Interviewer: What is the target, and where does the binder sit?

Designer: It is a MYM-type domain-containing protein from a Candidatus Woesearchaeota archaeon. The binder, a 71-residue miniprotein, lays its first strand alongside a target strand and its first helix against a target helix. All structures and outcomes here are computed predictions, not assay results.

Interviewer: The target sequence, possibly one domain of the protein, is: MNDFVKMLDKLSEGEIEQFEKDLKEGYIMRYIERKKEFFKVKDKVCVTCGNNVKDDCFVLIFGEPAIRKKAHFCGTDCLQYFFNKKLRKKHAA

The starting binder, our first lead, is: QELEEVPLDELSDSILREGRRAFRRIFREMKKYEGYATLYHIVIQKNARYIFVFTKVNGKIRVRVFRLLLN

The two are predicted to dock like this:
């Protein structure tokens, strides 16, 4: 927790304001509860290769806090591909 | 069964190796991605499930590890 506070000191003004809002609105606790549910996923499919995902896997939460998206991956190769080919923004469409 | 945070210096060498290996492979891509991203890497050990949480904060990637003991 000490290192967490130090990291808060380095956040931008906008990030600090959003974090404070998330804390006051109880978003952090709901976020934790949603994370717990990820570990109970029964039908997990790798978004890159389409194979079923084992219990030991990767889960990526991305996008803005209000519109979060979730993706499962069977391994680091599929995860790297997804970051490089699907999430990398070159320019606004 | 309760999810408890585990300090990195309390993890076994095998669990640390798993987390470090995954981190090395995704670190560059996660740093280059400009949006919000949190990555969970789930590692199963005989009586426990370990969850590595990689969070991007202010351009830096922080790691926290949680353990769920299974009976």
């Amino acid at each position: 927790m000490n290192d967490f506070v130090k990291m808060l000191d380095k956040l931008s003004e906008g990030e600090i304001e959003q974090f404070e809002k998330d804390l006051k609105e109880g978003y952090i606790m709901r976020y934790i509860e949603r994370k717990k549910e990820f570990f109970k996923v029964k039908d997990k499919v790798c978004v890159t290769c389409g194979n079923n995902v084992k219990d030991d896997c990767f889960v990526l939460i991305f996008g803005e806090p209000a519109i979060r998206k979730k993706a499962h991956f069977c391994g680091t190769d599929c995860l790297q591909y997804f970051f490089n080919k699907k999430l990398r923004k070159k320019h606004a469409a | 069964q309760e999810l408890e945070e585990v300090p990195l210096d309390e993890l076994s060498d095998s669990i640390l190796r798993e987390g470090r290996r995954a981190f090395r492979r995704i670190f560059r891509e996660m740093k280059k991605y400009e949006g919000y991203a949190t990555l969970y890497h789930i590692v199963i050990q005989k009586n426990a499930r370990y969850i590595f949480v990689f969070t991007k904060v202010n351009g830096k990637i922080r790691v926290r590890v949680f353990r769920l003991l299974l009976n």

Is K32→E, in the binder's first helix, likely to make it stickier?

Designer: No, predicted binding is about unchanged. K32 only grazes target R88, and glutamate finds no lasting partner, so reversing the charge seems to matter little. The lead stays.

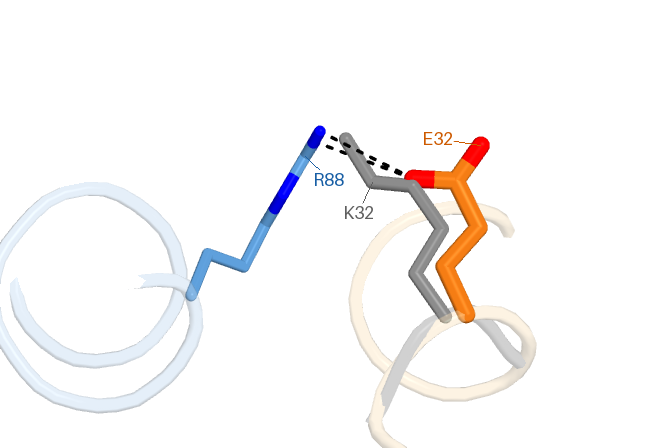
K32→E near target R88, with the old binder overlaid on the new pose, the old side chain gray, the new one orange and target residues blue. Only one of the repeated predictions is pictured each time, with dashes for its possible hydrogen bonds; only those that persist from model to model count as bonds in the text.

Interviewer: How does a design with T38→E and V43→I, both in the first strand, fare?

Designer: It fares better in the prediction and becomes the current lead. Position 38 keeps its backbone hydrogen bond to target I61, and position 43 still just brushes target D56. Glutamate may suit the nearby positive target residues, but the contacts neither explain the gain nor separate the replacements.

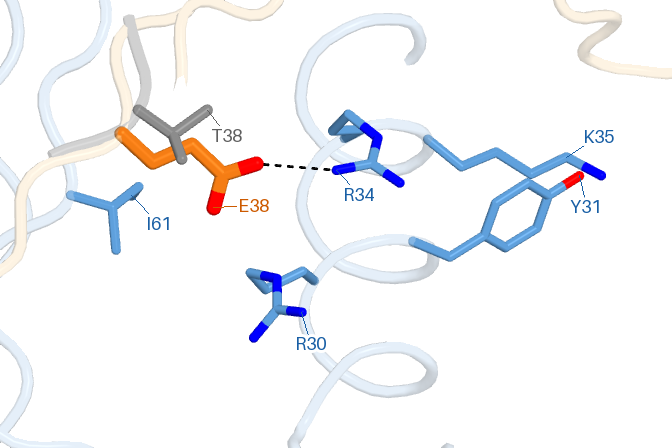
T38→E with target R30, Y31, R34, K35 and I61.

Interviewer: Rate R25→Y, K32→G and Y33→F together.

Designer: They hurt predicted binding, so the lead stays. In the helix, R25 forms a salt bridge with target D77 and hydrogen bonds with T76 and Q80; tyrosine merely rests against T76. Position 32 remains unengaged, and loop residue 33 still lies against target F83 and L87. The lost polar contacts are a plausible cause, though helix-weakening glycine could contribute.

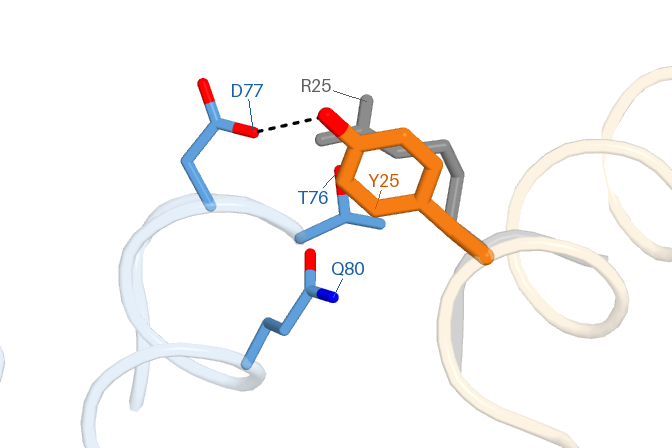
R25→Y with target T76, D77 and Q80.

Interviewer: Are I42→F and R49→F likely to make the binder stickier?

Designer: No, likely far less sticky, with no reliable bound arrangement predicted. In the current lead, which stays, I42 pairs with target C57 through the backbone, while second-strand R49 leans on target F38 and hydrogen-bonds to its backbone. Phenylalanine's side chain cannot supply that bond, but either replacement could be responsible.

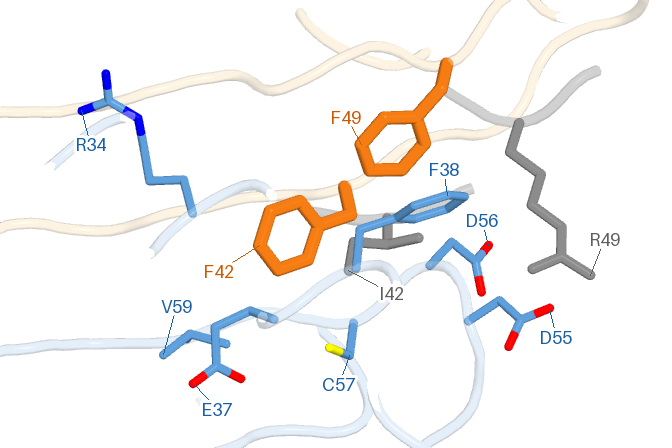
I42→F and R49→F with target R34, F38, D55, C57 and neighbors.

Interviewer: How does L3→F with Y40→F compare?

Designer: Predicted binding is about equal, and neither is kept. Loop residue 3 loses its contact with target F38. In the strand, F40 retains tyrosine's backbone bond to target V59 and its packing against V59 and I61, suggesting the hydroxyl is dispensable here.

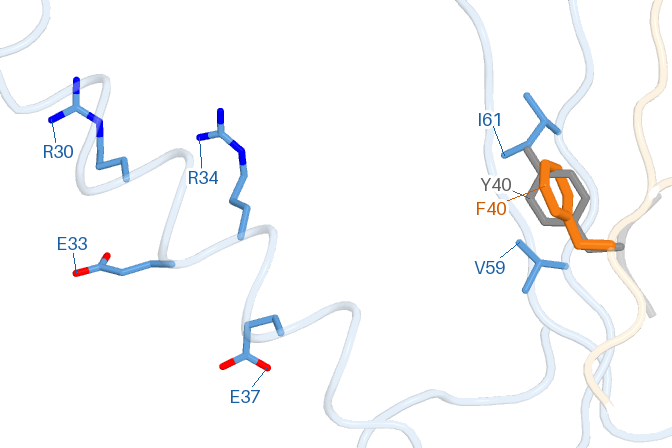
Y40→F with target R34, E37, V59, I61 and neighbors.

Interviewer: What is your rating for K32→E, Y36→W and I44→Q?

Designer: They help predicted binding, and all three enter the current lead. Loop residue Y36 touches target R68 and bonds to G63 through the backbone; the larger tryptophan keeps both and also covers hydrophobic I61 and F62. At the strand's end, Q44 stays against target D55 and adds a hydrogen bond with D56 involving the backbone. E32 still has no partner, so the other two seem likelier sources of the gain.

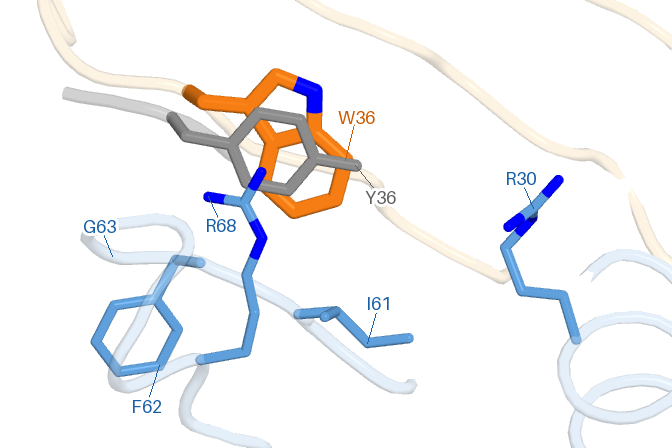
Y36→W with target R30, I61, F62, G63 and R68.

Interviewer: Would L39→F with V53→Y be stickier?

Designer: No, the prediction is far less sticky, and both are dropped. L39 nestles among target F58, L60 and L79, whereas phenylalanine loses L60, perhaps because a rigid ring fits that hollow poorly. Second-strand residue 53 loses its faint touch on target R34, and binder R28 comes near the like-charged target R88. The blame cannot be divided.

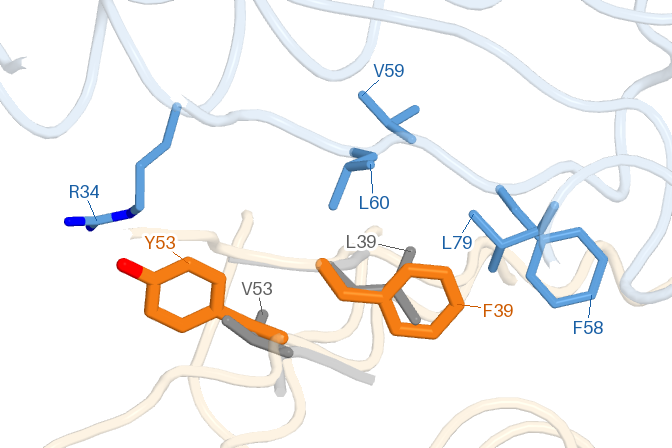
L39→F and V53→Y with target R34, F58, V59, L60 and L79.

Interviewer: How does a design with A22→T, Y40→Q and I42→F fare?

Designer: About equally in the prediction, so the lead stands. Helix residue 22 still touches target F58. Q40 keeps the backbone bond to target V59 but gives up packing against E37, V59 and I61, while F42 adds target F38 and V59 to its C57 contacts. Gain and loss may cancel. Since F42 is tolerated here, R49→F becomes the stronger suspect in the earlier collapse.

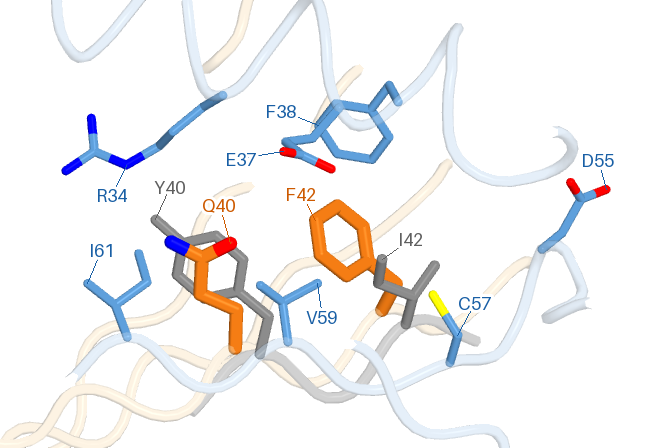
I42→F and Y40→Q with target E37, F38, C57, V59, I61 and neighbors.

Interviewer: Rate R25→L, E29→Y and W36→E.

Designer: They hurt in the model and are not kept. L25 touches target T76, L79 and Q80 but cannot form the D77 salt bridge. Along the helix, Y29 keeps target F83 and trades Q80 for a hydrogen bond to N84. E36 only skims target F62 and G63. The new contacts apparently fail to repay the loss of arginine's charge and tryptophan's broad surface.

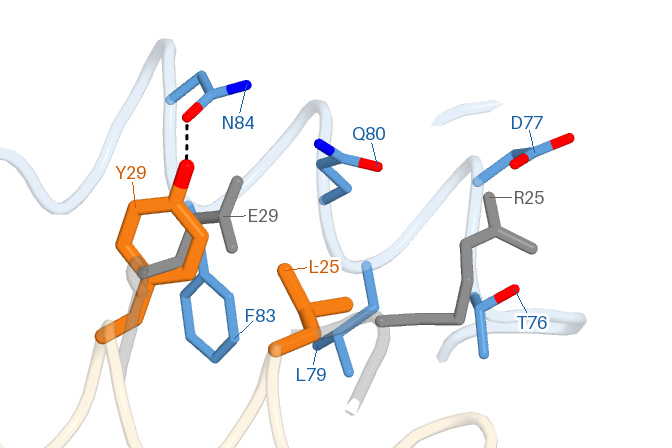
E29→Y and R25→L with target T76, D77, L79, Q80, F83 and N84.

Interviewer: Are E34→L and I51→F likely to add stickiness?

Designer: No, this design is likely far less sticky, and the lead stays. Loop residue 34 has no stable target partner either way, and second-strand residue 51 touches target F38 either way. Elsewhere, binder R25, E29 and W36 stop packing against target T76, Q80 and I61, respectively, while other loop contacts form. The damage may be indirect.

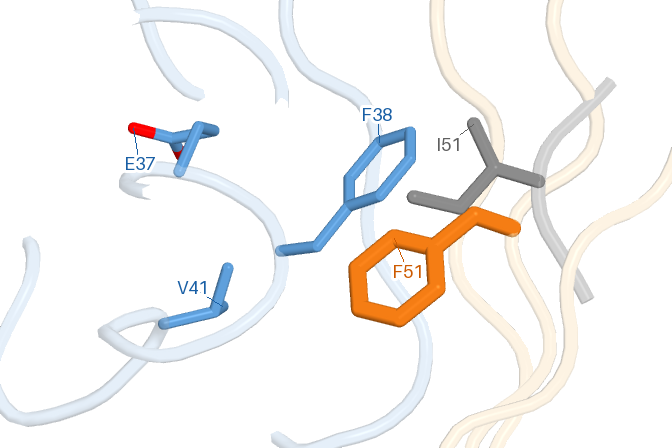
I51→F with target E37, F38 and V41.

Interviewer: How does L39→W with Y40→S fare?

Designer: Far worse in the prediction, which finds no trustworthy complex, so both are dropped. Tryptophan may be too bulky for leucine's place among target F58, L60 and L79, and serine is too small to reproduce tyrosine's cover over V59 and I61. Glutamine's tolerance at 40 tilts suspicion toward position 39.

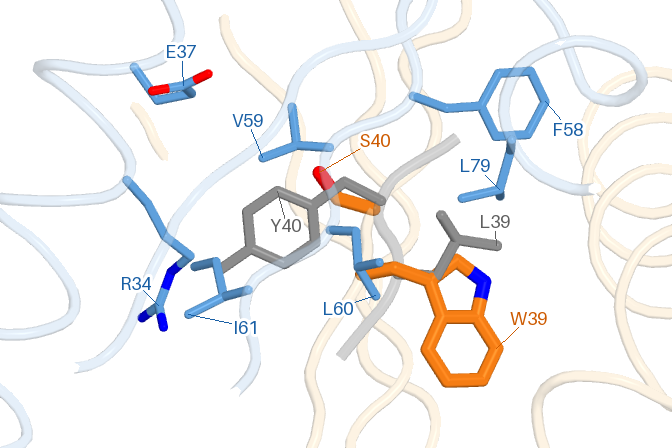
Y40→S and L39→W with target F58, V59, L60, I61, L79 and neighbors.

Interviewer: And your rating for L3→I with E38→L?

Designer: They hurt predicted binding badly and are discarded. Position 3 loses only a glancing contact with target Y31. In the current lead, however, E38 forms a salt bridge with target R34. Leucine gives that up and leans on I61, the binder shifts, and W36 loses its backbone bond to target G63. The charge pair may help hold the strand in place.

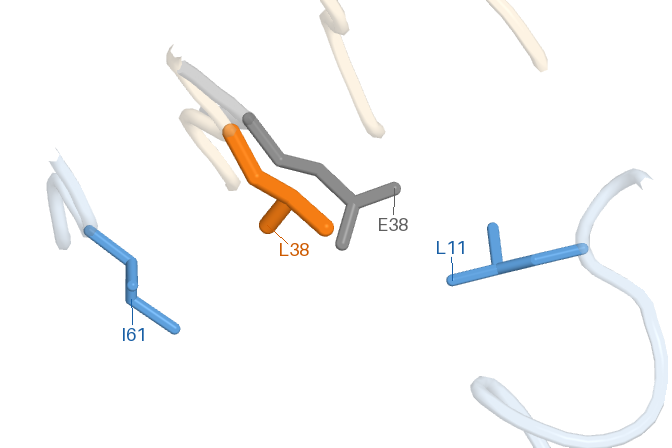
E38→L with target L11 and I61, the old binder overlaid on the new pose.

Interviewer: Would E29→S, W36→E and E38→Y make it stickier?

Designer: No, likely far less sticky, so the lead holds. S29 keeps target F83 and exchanges Q80 for a hydrogen bond to N84. E36 gains a salt bridge with target R68 but abandons I61, F62 and G63. Y38 rests on target I61 without the R34 bridge. A new charge pair seems not to compensate for these combined losses.

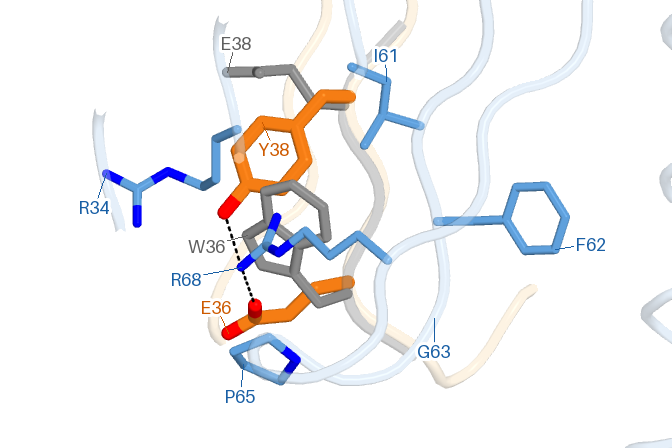
W36→E and E38→Y with target R34, I61, F62, G63, P65 and R68.

Interviewer: How does E34→L fare alone?

Designer: Worse in the prediction, and it is not kept. Neither side chain holds on to the target, but nearby W36 loses target I61 and its G63 backbone bond, and picks up L87. Leucine may disturb the loop's shape. The drop is smaller than with I51→F included, suggesting that replacement adds its own cost.

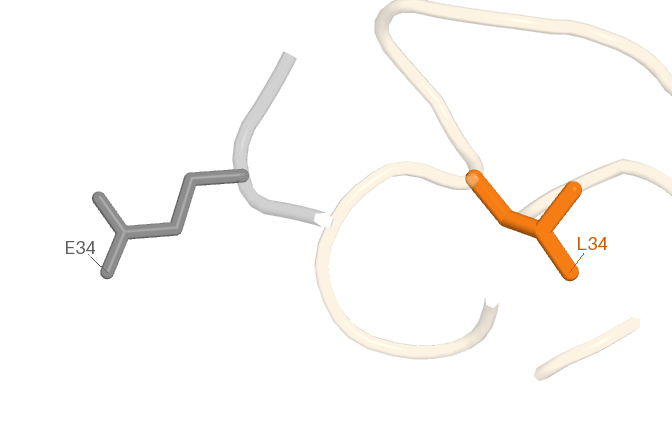
E34→L, with the old binder overlaid on the new pose and no target residue close enough to draw.

Interviewer: Rate E38→Q, L39→F and R49→E.

Designer: They hurt badly, with no dependable complex predicted, and the lead stays. Glutamine lacks the charge that pairs with target R34, phenylalanine again displaces the leucine beside target L60, and glutamate reverses the charge of a residue lying against target F38. Any of these could contribute.

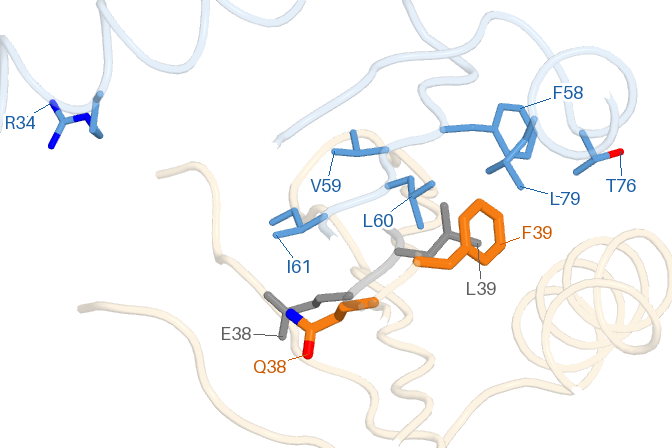
L39→F and E38→Q with target R34, F58, L60, I61, L79 and neighbors.

Interviewer: Is A37→G likely to make the binder stickier?

Designer: Yes, likely stickier, and it becomes the current lead. At the start of the strand, alanine only brushes target L60, I61 and F62, whereas glycine forms a backbone hydrogen bond with I61. W36 gives up target I61 and G63, but binder E32, Y33 and I26 gain contacts with target K90, N84 and F83, respectively. Removing the methyl group probably frees the backbone to extend the strand pairing.

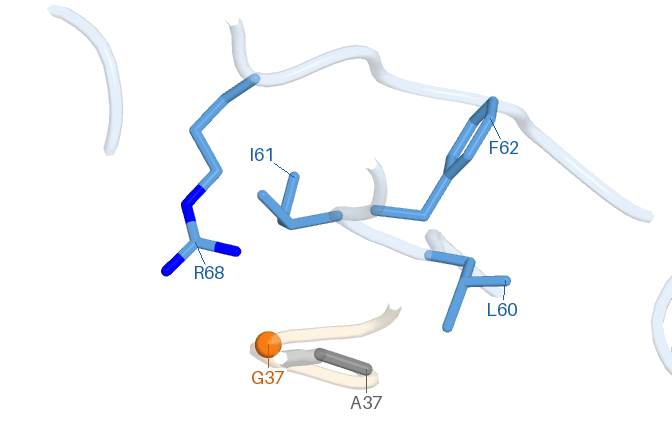
A37→G with target L60, I61, F62 and R68.

Interviewer: Which design is best overall?

Designer: That one, with far better predicted binding than the start. It carries K32→E, Y36→W, A37→G, T38→E, V43→I and I44→Q.

Its sequence is: QELEEVPLDELSDSILREGRRAFRRIFREMKEYEGWGELYHIIQQKNARYIFVFTKVNGKIRVRVFRLLLN

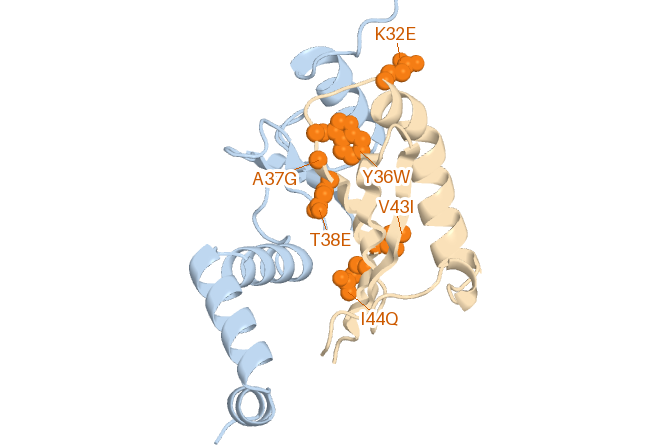
The whole final complex, with the target pale blue, the binder pale orange and side chains that differ from the start as orange spheres.

Interviewer: So what does this target want from a binder?

Designer: The predictions favor backbone pairing of binder residues 37, 38, 40 and 42 with target I61, V59 and C57, with glycine at 37. They favor acidic E38 facing target R34, leucine at 39 against L60 and L79, and a large aromatic at 36, where tryptophan finally lies against L60, F62, F83 and L87. Positions 40 and 42 allow some variation.

Around that strand, they favor keeping R25 beside target T76 and Q80, I26 and Y33 against F83, and I51 against F38. Binder R49 ends up bridging to target D55, and E32 and E34 to target K89 and R88.

They disfavor leucine at 34. Designs with a ring at 39, an uncharged replacement for E38, glutamate at 36, or no arginine at 25 or 49 also have weaker predicted binding, although each of those changes comes with others.